User: What is the target?

Expert: It is a bacterial thioredoxin domain-containing protein, or possibly one domain of it. The site is mostly helical, with adjoining loops, and mixes charged side chains with hydrophobic patches.

User: The binder is a 120-residue nanobody, numbered sequentially along its chain.

Target: MREVTAVACAFLLGACVQSTQPEYTAERLTLEQLRTTPGFAWFDAEFRAYQPDTALVAQIRSAYVPGQHHFYVYVKPTCSCVGTQKLFPHFLRILAEAGVREEDCEIYAMHGTGDKHPHQNRFRIERLPSFYITSGADIRGSILGELPPDKTLEQIIVEALRP

Starting nanobody: QVQLQESGGGLVQAGGSLRLSCAASGSLWLLDSMGWYRQAPGKQRELVAAITIDGSTNYANSVKGRFTISRDNAANTVYLQMNSLKPEDTAVYYCNVRLDSATLGTQDYWGQGTQVTVSS

Folding the sequences together gives this model.
Amino acid sequence: MREVTAVACAFLLGACVQSTQPEYTAERLTLEQLRTTPGFAWFDAEFRAYQPDTALVAQIRSAYVPGQHHFYVYVKPTCSCVGTQKLFPHFLRILAEAGVREEDCEIYAMHGTGDKHPHQNRFRIERLPSFYITSGADIRGSILGELPPDKTLEQIIVEALRP
Amino acid sequence: QVQLQESGGGLVQAGGSLRLSCAASGSLWLLDSMGWYRQAPGKQRELVAAITIDGSTNYANSVKGRFTISRDNAANTVYLQMNSLKPEDTAVYYCNVRLDSATLGTQDYWGQGTQVTVSS
């Protein structure tokens, strides 16, 4: 009996569902955190193992302009999907090989696509992972959830950086 | 690409202590290790201590137990605490940053060097 009238309290808990979904905010990560934190050992292993296309990386390195080009990464780190476990570390390895400055790359750990983040007026995150490549205000390239079937990460990045 | 700023050297009596620091900036995504080498007059540059990105350390036998390397990850700064200094520790100490690039190979960056002099 009392448990059911505590169910009136449970209905009060349901009514206390005024409801607000929790307001999650994306957490900004550094590559250092990803490479050194024990909970991210899977990331570092894949980051270190990836062998980027040398010729395309050289083109990316040549086309990249510090301060003009910027890279945005949105990821759900708890996903055991290919996008999180492969595409994400591979994208960052390519940037690293090309000599991209840390301040030109922002990495956001998301609880879900609804998280608040600093660039909500530029990027509508509907899939995870999502990658955006910009030149100034212009979005020059993106990878939204998965690669196109006929392109590599290196190809997308180099094309996004060409004038 | 990588800039290094060293500090902390100087003159000290035998048995004394010094702390060296080296702040690294630039593109450090491929950081493999940071460390310290030293070169005494007429000798080859030798490893003193290194610390890898995952925190593993390596010391020259001549400094084990007396020197401690540590790293402040947030500031990309490596420190060498040098205790129980001996005249044979007198050398120019160089900060080293090593990057492991799949496309460019191993890349070493060096500081300008800082003099450590241990008087008897």

How do they meet?

Expert: All structures and binding outcomes here are computed, not measured. In CDR1, the binder's W29 lies against target L31, A96, R101, E102 and C105, and its L30 against F47, R93, A96 and E97. I53 in CDR2 rests on target R35 and T36, while CDR3 residues 101 to 103 hydrogen-bond to target E97. This design is the first reference, and any variant predicted to bind better replaces it.

User: Is the effect of the binder mutations W29→M and D100→K on affinity positive, negative or null?

Expert: Strongly negative, by prediction, with no reliable pose. Methionine probably cannot fill the space of the broad W29 ring. However, D100→K also reverses a CDR3 charge near target R93 and E97, so the blame cannot be assigned.

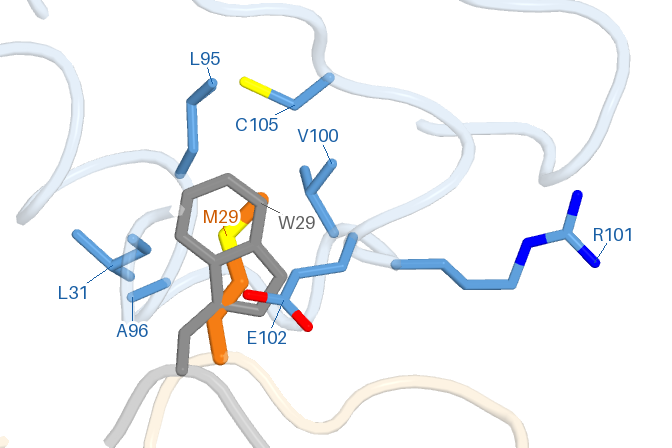
W29→M is shown by target L31, A96, R101 and C105, with the old side chain gray, the new one orange and target residues blue. Each close-up shows one of several predicted models, with close polar atoms joined by dashes; the discussion ignores those that don't recur across predictions.

User: Does the variant with S27→N and I53→T retain less affinity than the reference?

Expert: No, it is predicted to hold more, and becomes the reference. Where S27 only grazes target V100, N27 hydrogen-bonds to its backbone. T53 keeps the packing on target R35 and T36 and adds hydrogen bonds to D44 and R48. In the framework, N73 gains contact with target T36, while R71 loses a salt bridge to target E32. Either mutation could account for the gain.

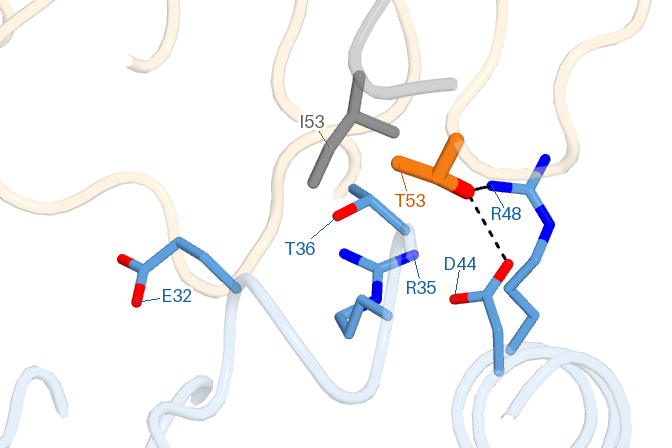
I53→T is shown with target R35, T36, D44 and R48.

User: What is the expected binding outcome of L31→E in the binder's CDR1?

Expert: Probably diminished binding. Both residues hydrogen-bond to target R35 through their backbone, and glutamate forms no salt bridge with that arginine. The binder's T53 also loses its packing on target T36, though the contacts give no clear cause for the decline.

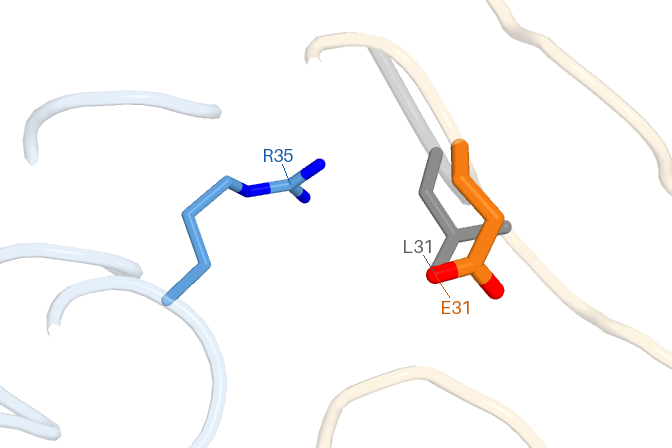
The binder's L31→E is shown beside target R35.

User: Compared with the reference, is binding improved by N27→Y, D32→Q, S101→K and T103→H together?

Expert: No, predicted binding falls sharply, and the pose is uncertain. The variant replaces the binder's N27, which bonds to target V100, and both small hydroxyl side chains that bond to target E97. Its D32 only brushes target R48. Bulkier residues may disrupt those short hydrogen bonds, but no mutation is isolated.

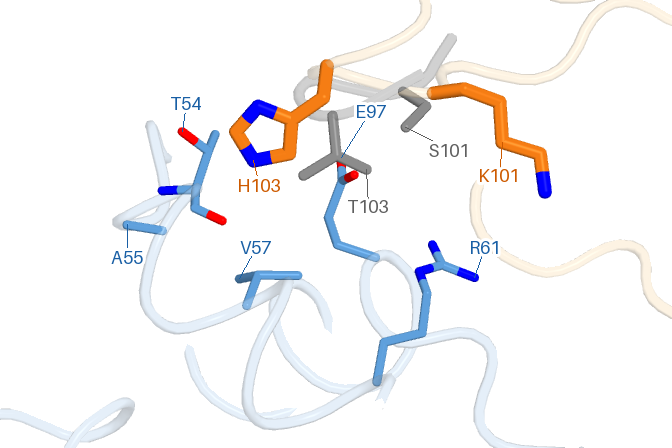
T103→H and S101→K are overlaid on the reference pose near target T54, V57, R61 and E97.

User: Would T103→S hurt how this binder sticks?

Expert: No, likely no real effect, so T103 stays. Serine keeps the backbone and side-chain hydrogen bonds to target E97 but gives up the packing on T54 and V57. That suggests threonine's methyl group adds little here.

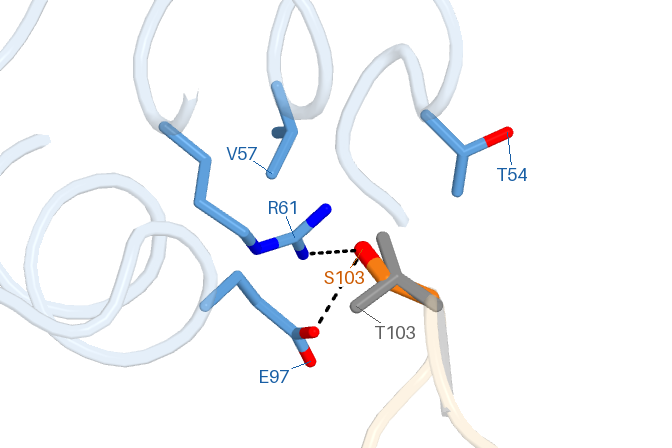
T103→S is shown with target T54, V57, R61 and E97.

User: Is the effect of L28→V, T53→Q, S101→Q and L104→A positive, negative or null?

Expert: The predicted effect is heavily negative. The binder shifts, and its W29 loses contact with target L95, V100 and R101. Q53 only skims target E32 and R35, without threonine's hydrogen bonds. V28 gains packing on target E102, Q101 bonds to the backbone of target E97, and position 104 still has no lasting contact. The new contacts apparently cannot offset the displacement, whichever mutation causes it.

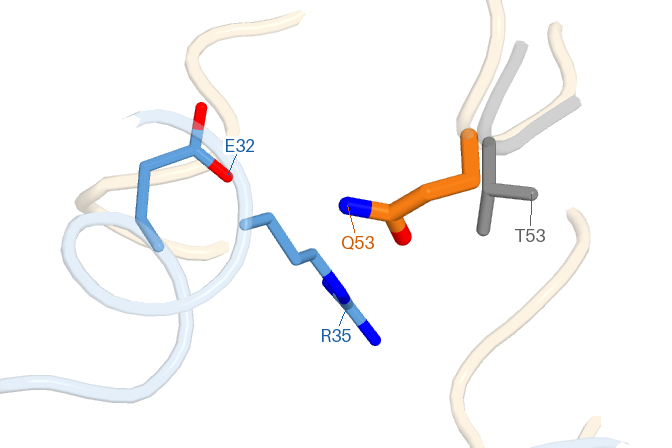
T53→Q is shown near target E32 and R35, with the reference overlaid on the variant's pose.

User: Does the A102→G variant retain less affinity?

Expert: Yes, it is modelled to retain less. The backbone hydrogen bond to target E97 survives, but alanine's packing on target P52 disappears. Glycine may also loosen CDR3, so a side chain seems useful here.

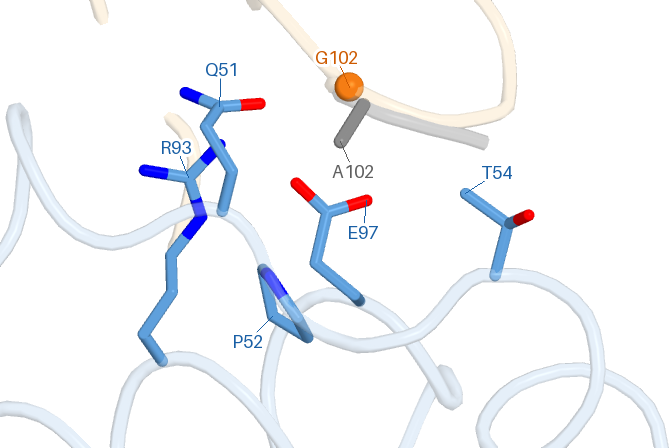
A102→G is shown with target Q51, P52, R93 and E97.

User: What is the expected outcome of L30→F, L31→V, T53→S and T103→F?

Expert: Probably much weaker binding, with no dependable placement. These mutations alter all three binder loops, including L30, which nestles among target F47, A96 and E97. Phenylalanine could crowd that spot, but the other mutations may matter as much.

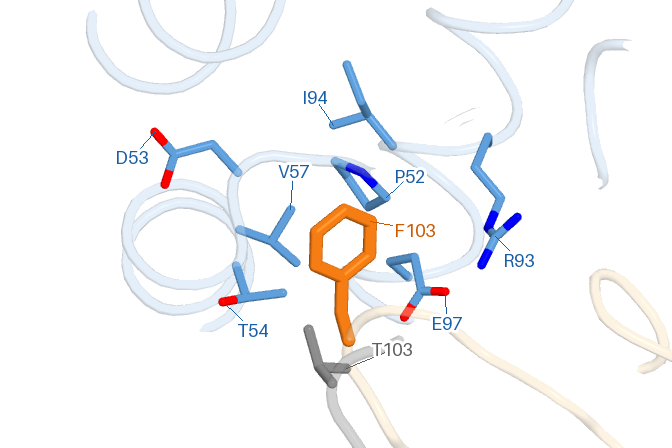
T103→F is overlaid on the reference pose near target P52, T54, V57 and E97.

User: Compared with the reference, does T53→N improve binding?

Expert: No, computed binding is on a par, and the reference stands. N53 packs on target T36 but loses threonine's contact with R35 and its hydrogen bonds to D44 and R48. Those bonds therefore look dispensable.

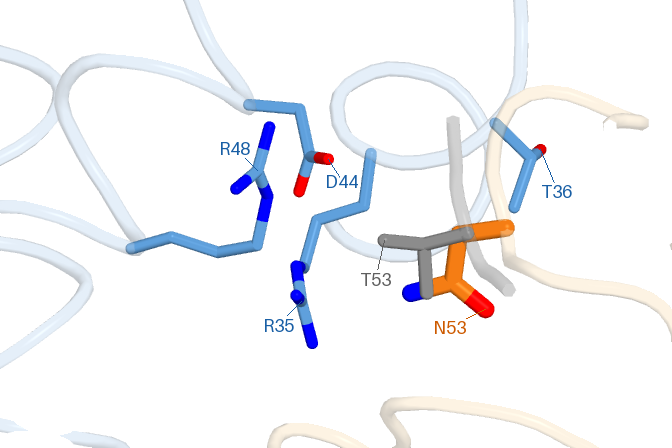
T53→N is shown with target R35, T36, D44 and R48.

User: Would N27→S with L30→I hurt?

Expert: Yes, it is predicted to hurt badly, leaving no trustworthy pose. Serine gives up the amide that reaches target V100, while isoleucine branches closer to the backbone and may fit poorly against target F47 and A96. The starting design docks with S27, which casts suspicion on L30→I without proving it responsible.

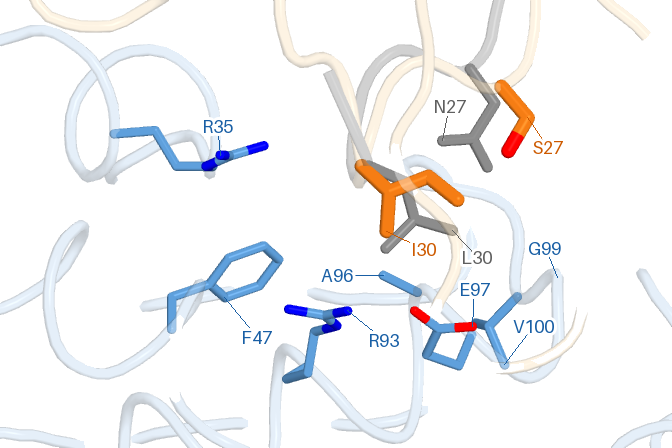
L30→I and N27→S are shown with target F47, A96, E97 and V100.

User: Is the effect of the binder's L31→Q and T103→H positive, negative or null?

Expert: Very negative in the prediction, which finds no convincing pose. The binder's L31 bonds to target R35 through its backbone, and T103 bonds to target E97. Either mutation could be at fault, since glutamate at 31 is already unfavorable and histidine replaces the hydroxyl at 103.

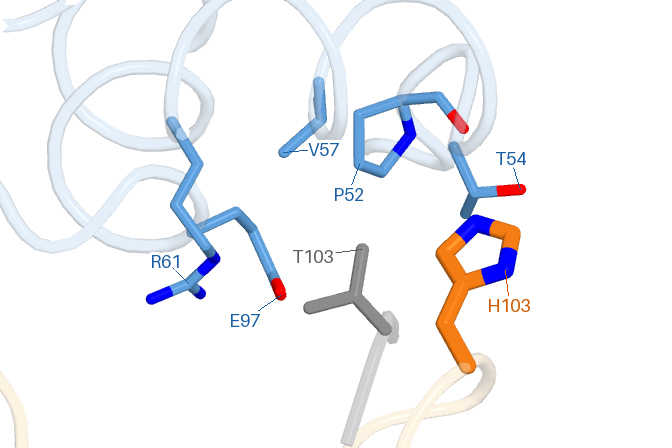
T103→H is overlaid on the reference pose beside target T54, V57, R61 and E97.

User: Does the T103→Y variant retain less affinity?

Expert: No, it is expected to hold more, and is the new reference. Tyrosine keeps the backbone hydrogen bond to target E97 but loses the side-chain one. Packing moves from target T54 and V57 to V57, A58 and R61. The ring plausibly covers more of this helix, lying against small nonpolar residues and the arginine's long side chain.

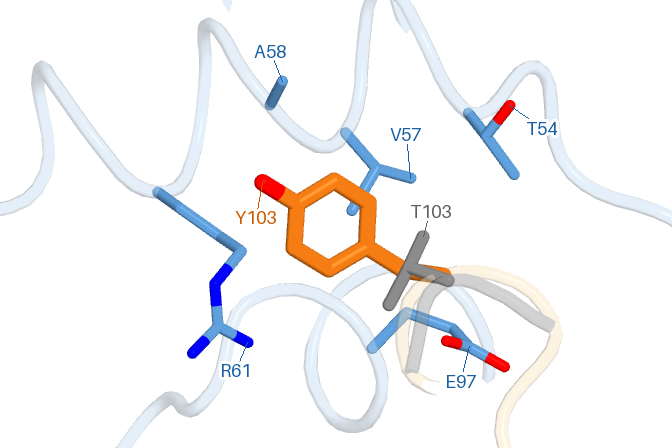
T103→Y is shown with target T54, V57, A58, R61 and E97.

User: What is the expected outcome of L30→V, S101→I, A102→P and Y103→F?

Expert: Probably greatly diminished binding, in a different pose. V30 has no stable contact, I101 meets target F47, and P102 meets target A96. F103 moves to target L95, A96, E102 and C105, where the binder's W29 normally sits. All three CDR3 residues lose their hydrogen bonds to target E97, which may explain the rearrangement, though no single mutation can be blamed.

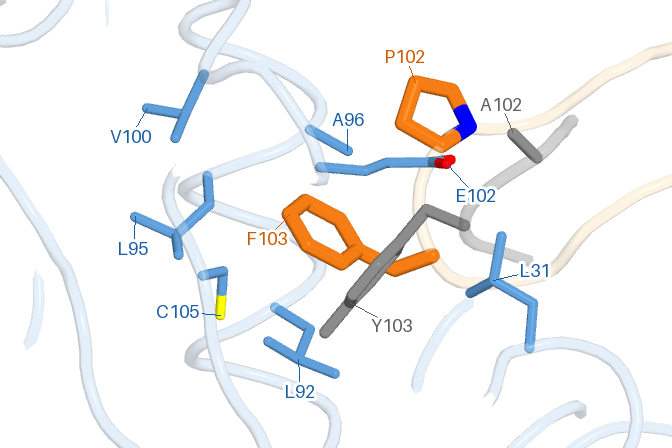
Y103→F and A102→P are shown near target L95, A96, E102 and C105, with the reference overlaid on the variant's pose.

User: Compared with the reference, does the binder's L31→D improve binding?

Expert: No, predicted binding declines steeply, and no pose is credible. Leucine's backbone bond to target R35 does not explain this, because aspartate could make it too. Since both acids do poorly despite the nearby arginine, leucine may help shape CDR1.

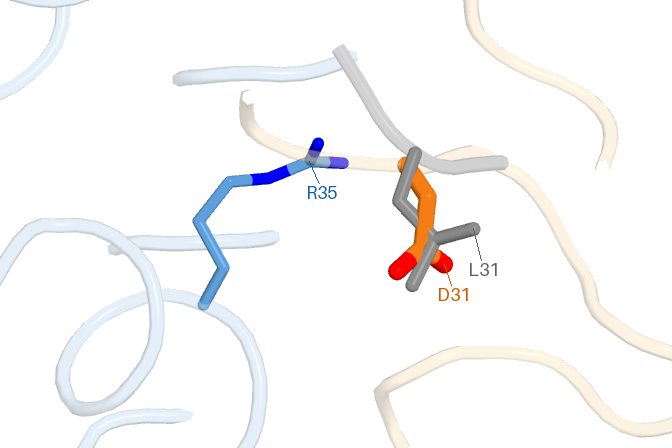
The binder's L31→D is overlaid on the reference pose beside target R35.

User: Would Y103→N hurt?

Expert: Yes, it is predicted to weaken binding. Asparagine only brushes target T54, V57, R61 and E97, losing tyrosine's packing and backbone hydrogen bond. The neighboring A102 also comes away from target P52. Asparagine seems to supply neither the ring's coverage nor the bonding of serine or threonine.

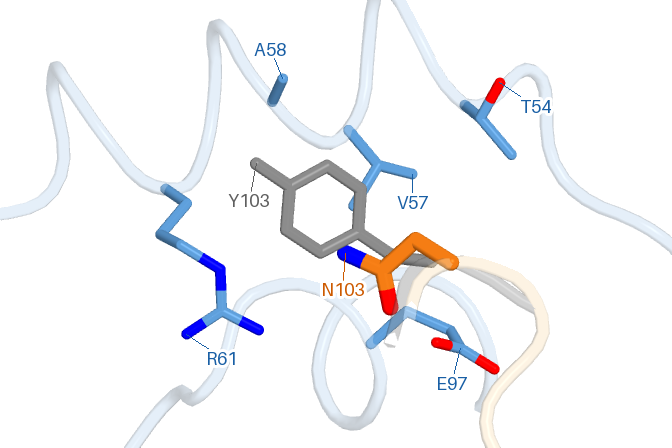
Y103→N is shown with target V57, A58, R61 and E97.

User: Is the effect of L30→N positive, negative or null?

Expert: Severely negative, as modelled, with no settled pose. Leucine packs against target F47, A96 and E97. Asparagine is similar in shape but polar, so this spot probably needs a hydrophobic side chain.

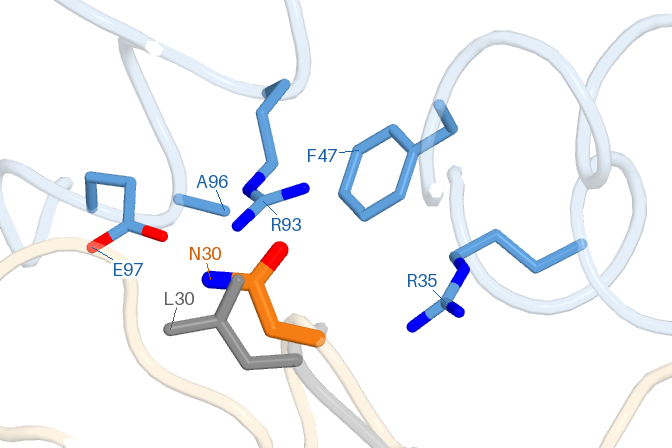
L30→N is overlaid on the reference pose among target F47, R93, A96 and E97.

User: Does the variant with S33→T, T52→S, T53→I and A102→K retain less affinity?

Expert: No, it is predicted to hold more, and takes over as the reference. Binder positions 33 and 52 have no persistent contact before or after. I53 trades a hydrogen bond to target D44 for packing on R35 and T36. K102 keeps the backbone bond to target E97 and extends alanine's P52 contact to Q51, R93 and E97. The binder's L30 and D100 also gain contact with target R93. Lysine's long chain is a plausible contributor, but the gain belongs to the whole set.

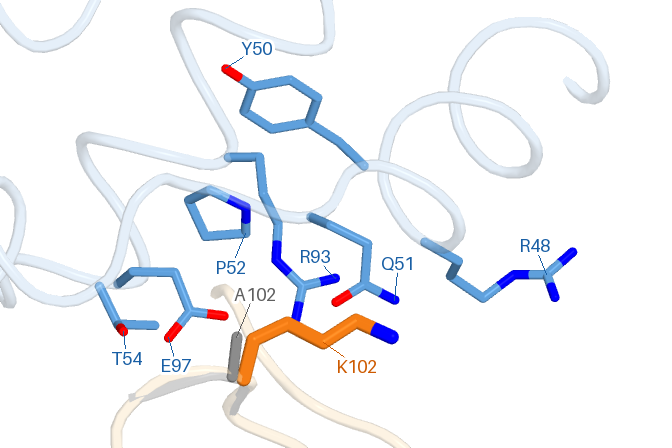
A102→K is shown with target Q51, P52, R93 and E97.

User: Which design is best overall?

Expert: That last variant, whose interface is confidently modelled and whose predicted binding is far better than the start's. It carries S27→N, S33→T, T52→S, A102→K and T103→Y, with position 53 back to isoleucine.

Final nanobody: QVQLQESGGGLVQAGGSLRLSCAASGNLWLLDTMGWYRQAPGKQRELVAAISIDGSTNYANSVKGRFTISRDNAANTVYLQMNSLKPEDTAVYYCNVRLDSKYLGTQDYWGQGTQVTVSS

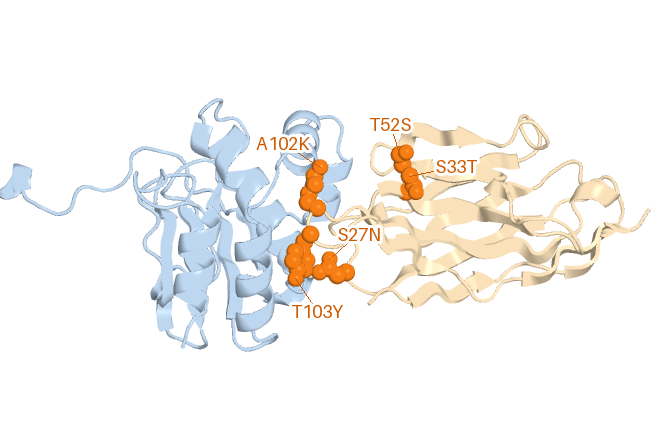
The final complex shows the target in pale blue and the binder in pale orange, with side chains that differ from the start as orange spheres.

User: What does this target want from a binder?

Expert: The predictions favor a hydrophobic anchor in CDR1. The binder's W29 spreads across target L31, L95, A96 and V100 through E102, although its role is never tested alone. Its L30 fits against target F47 and A96, and every variant replacing it fares much worse. Leucine is also preferred at binder position 31, and N27 offers a hydrogen bond to the backbone of target V100.

In CDR3, they favor serine at 101 and the backbone at 102 and 103 bonding to target E97. Position 102 benefits from a side chain that reaches target P52, and 103 does best with tyrosine along target V57, A58 and R61. Position 53 in CDR2 is more forgiving, accepting isoleucine, threonine or asparagine beside target T36.

The predictions argue against asparagine at binder positions 30 and 103, acids at 31, glycine at 102, and combinations that displace W29 or break the hydrogen bonds to target E97.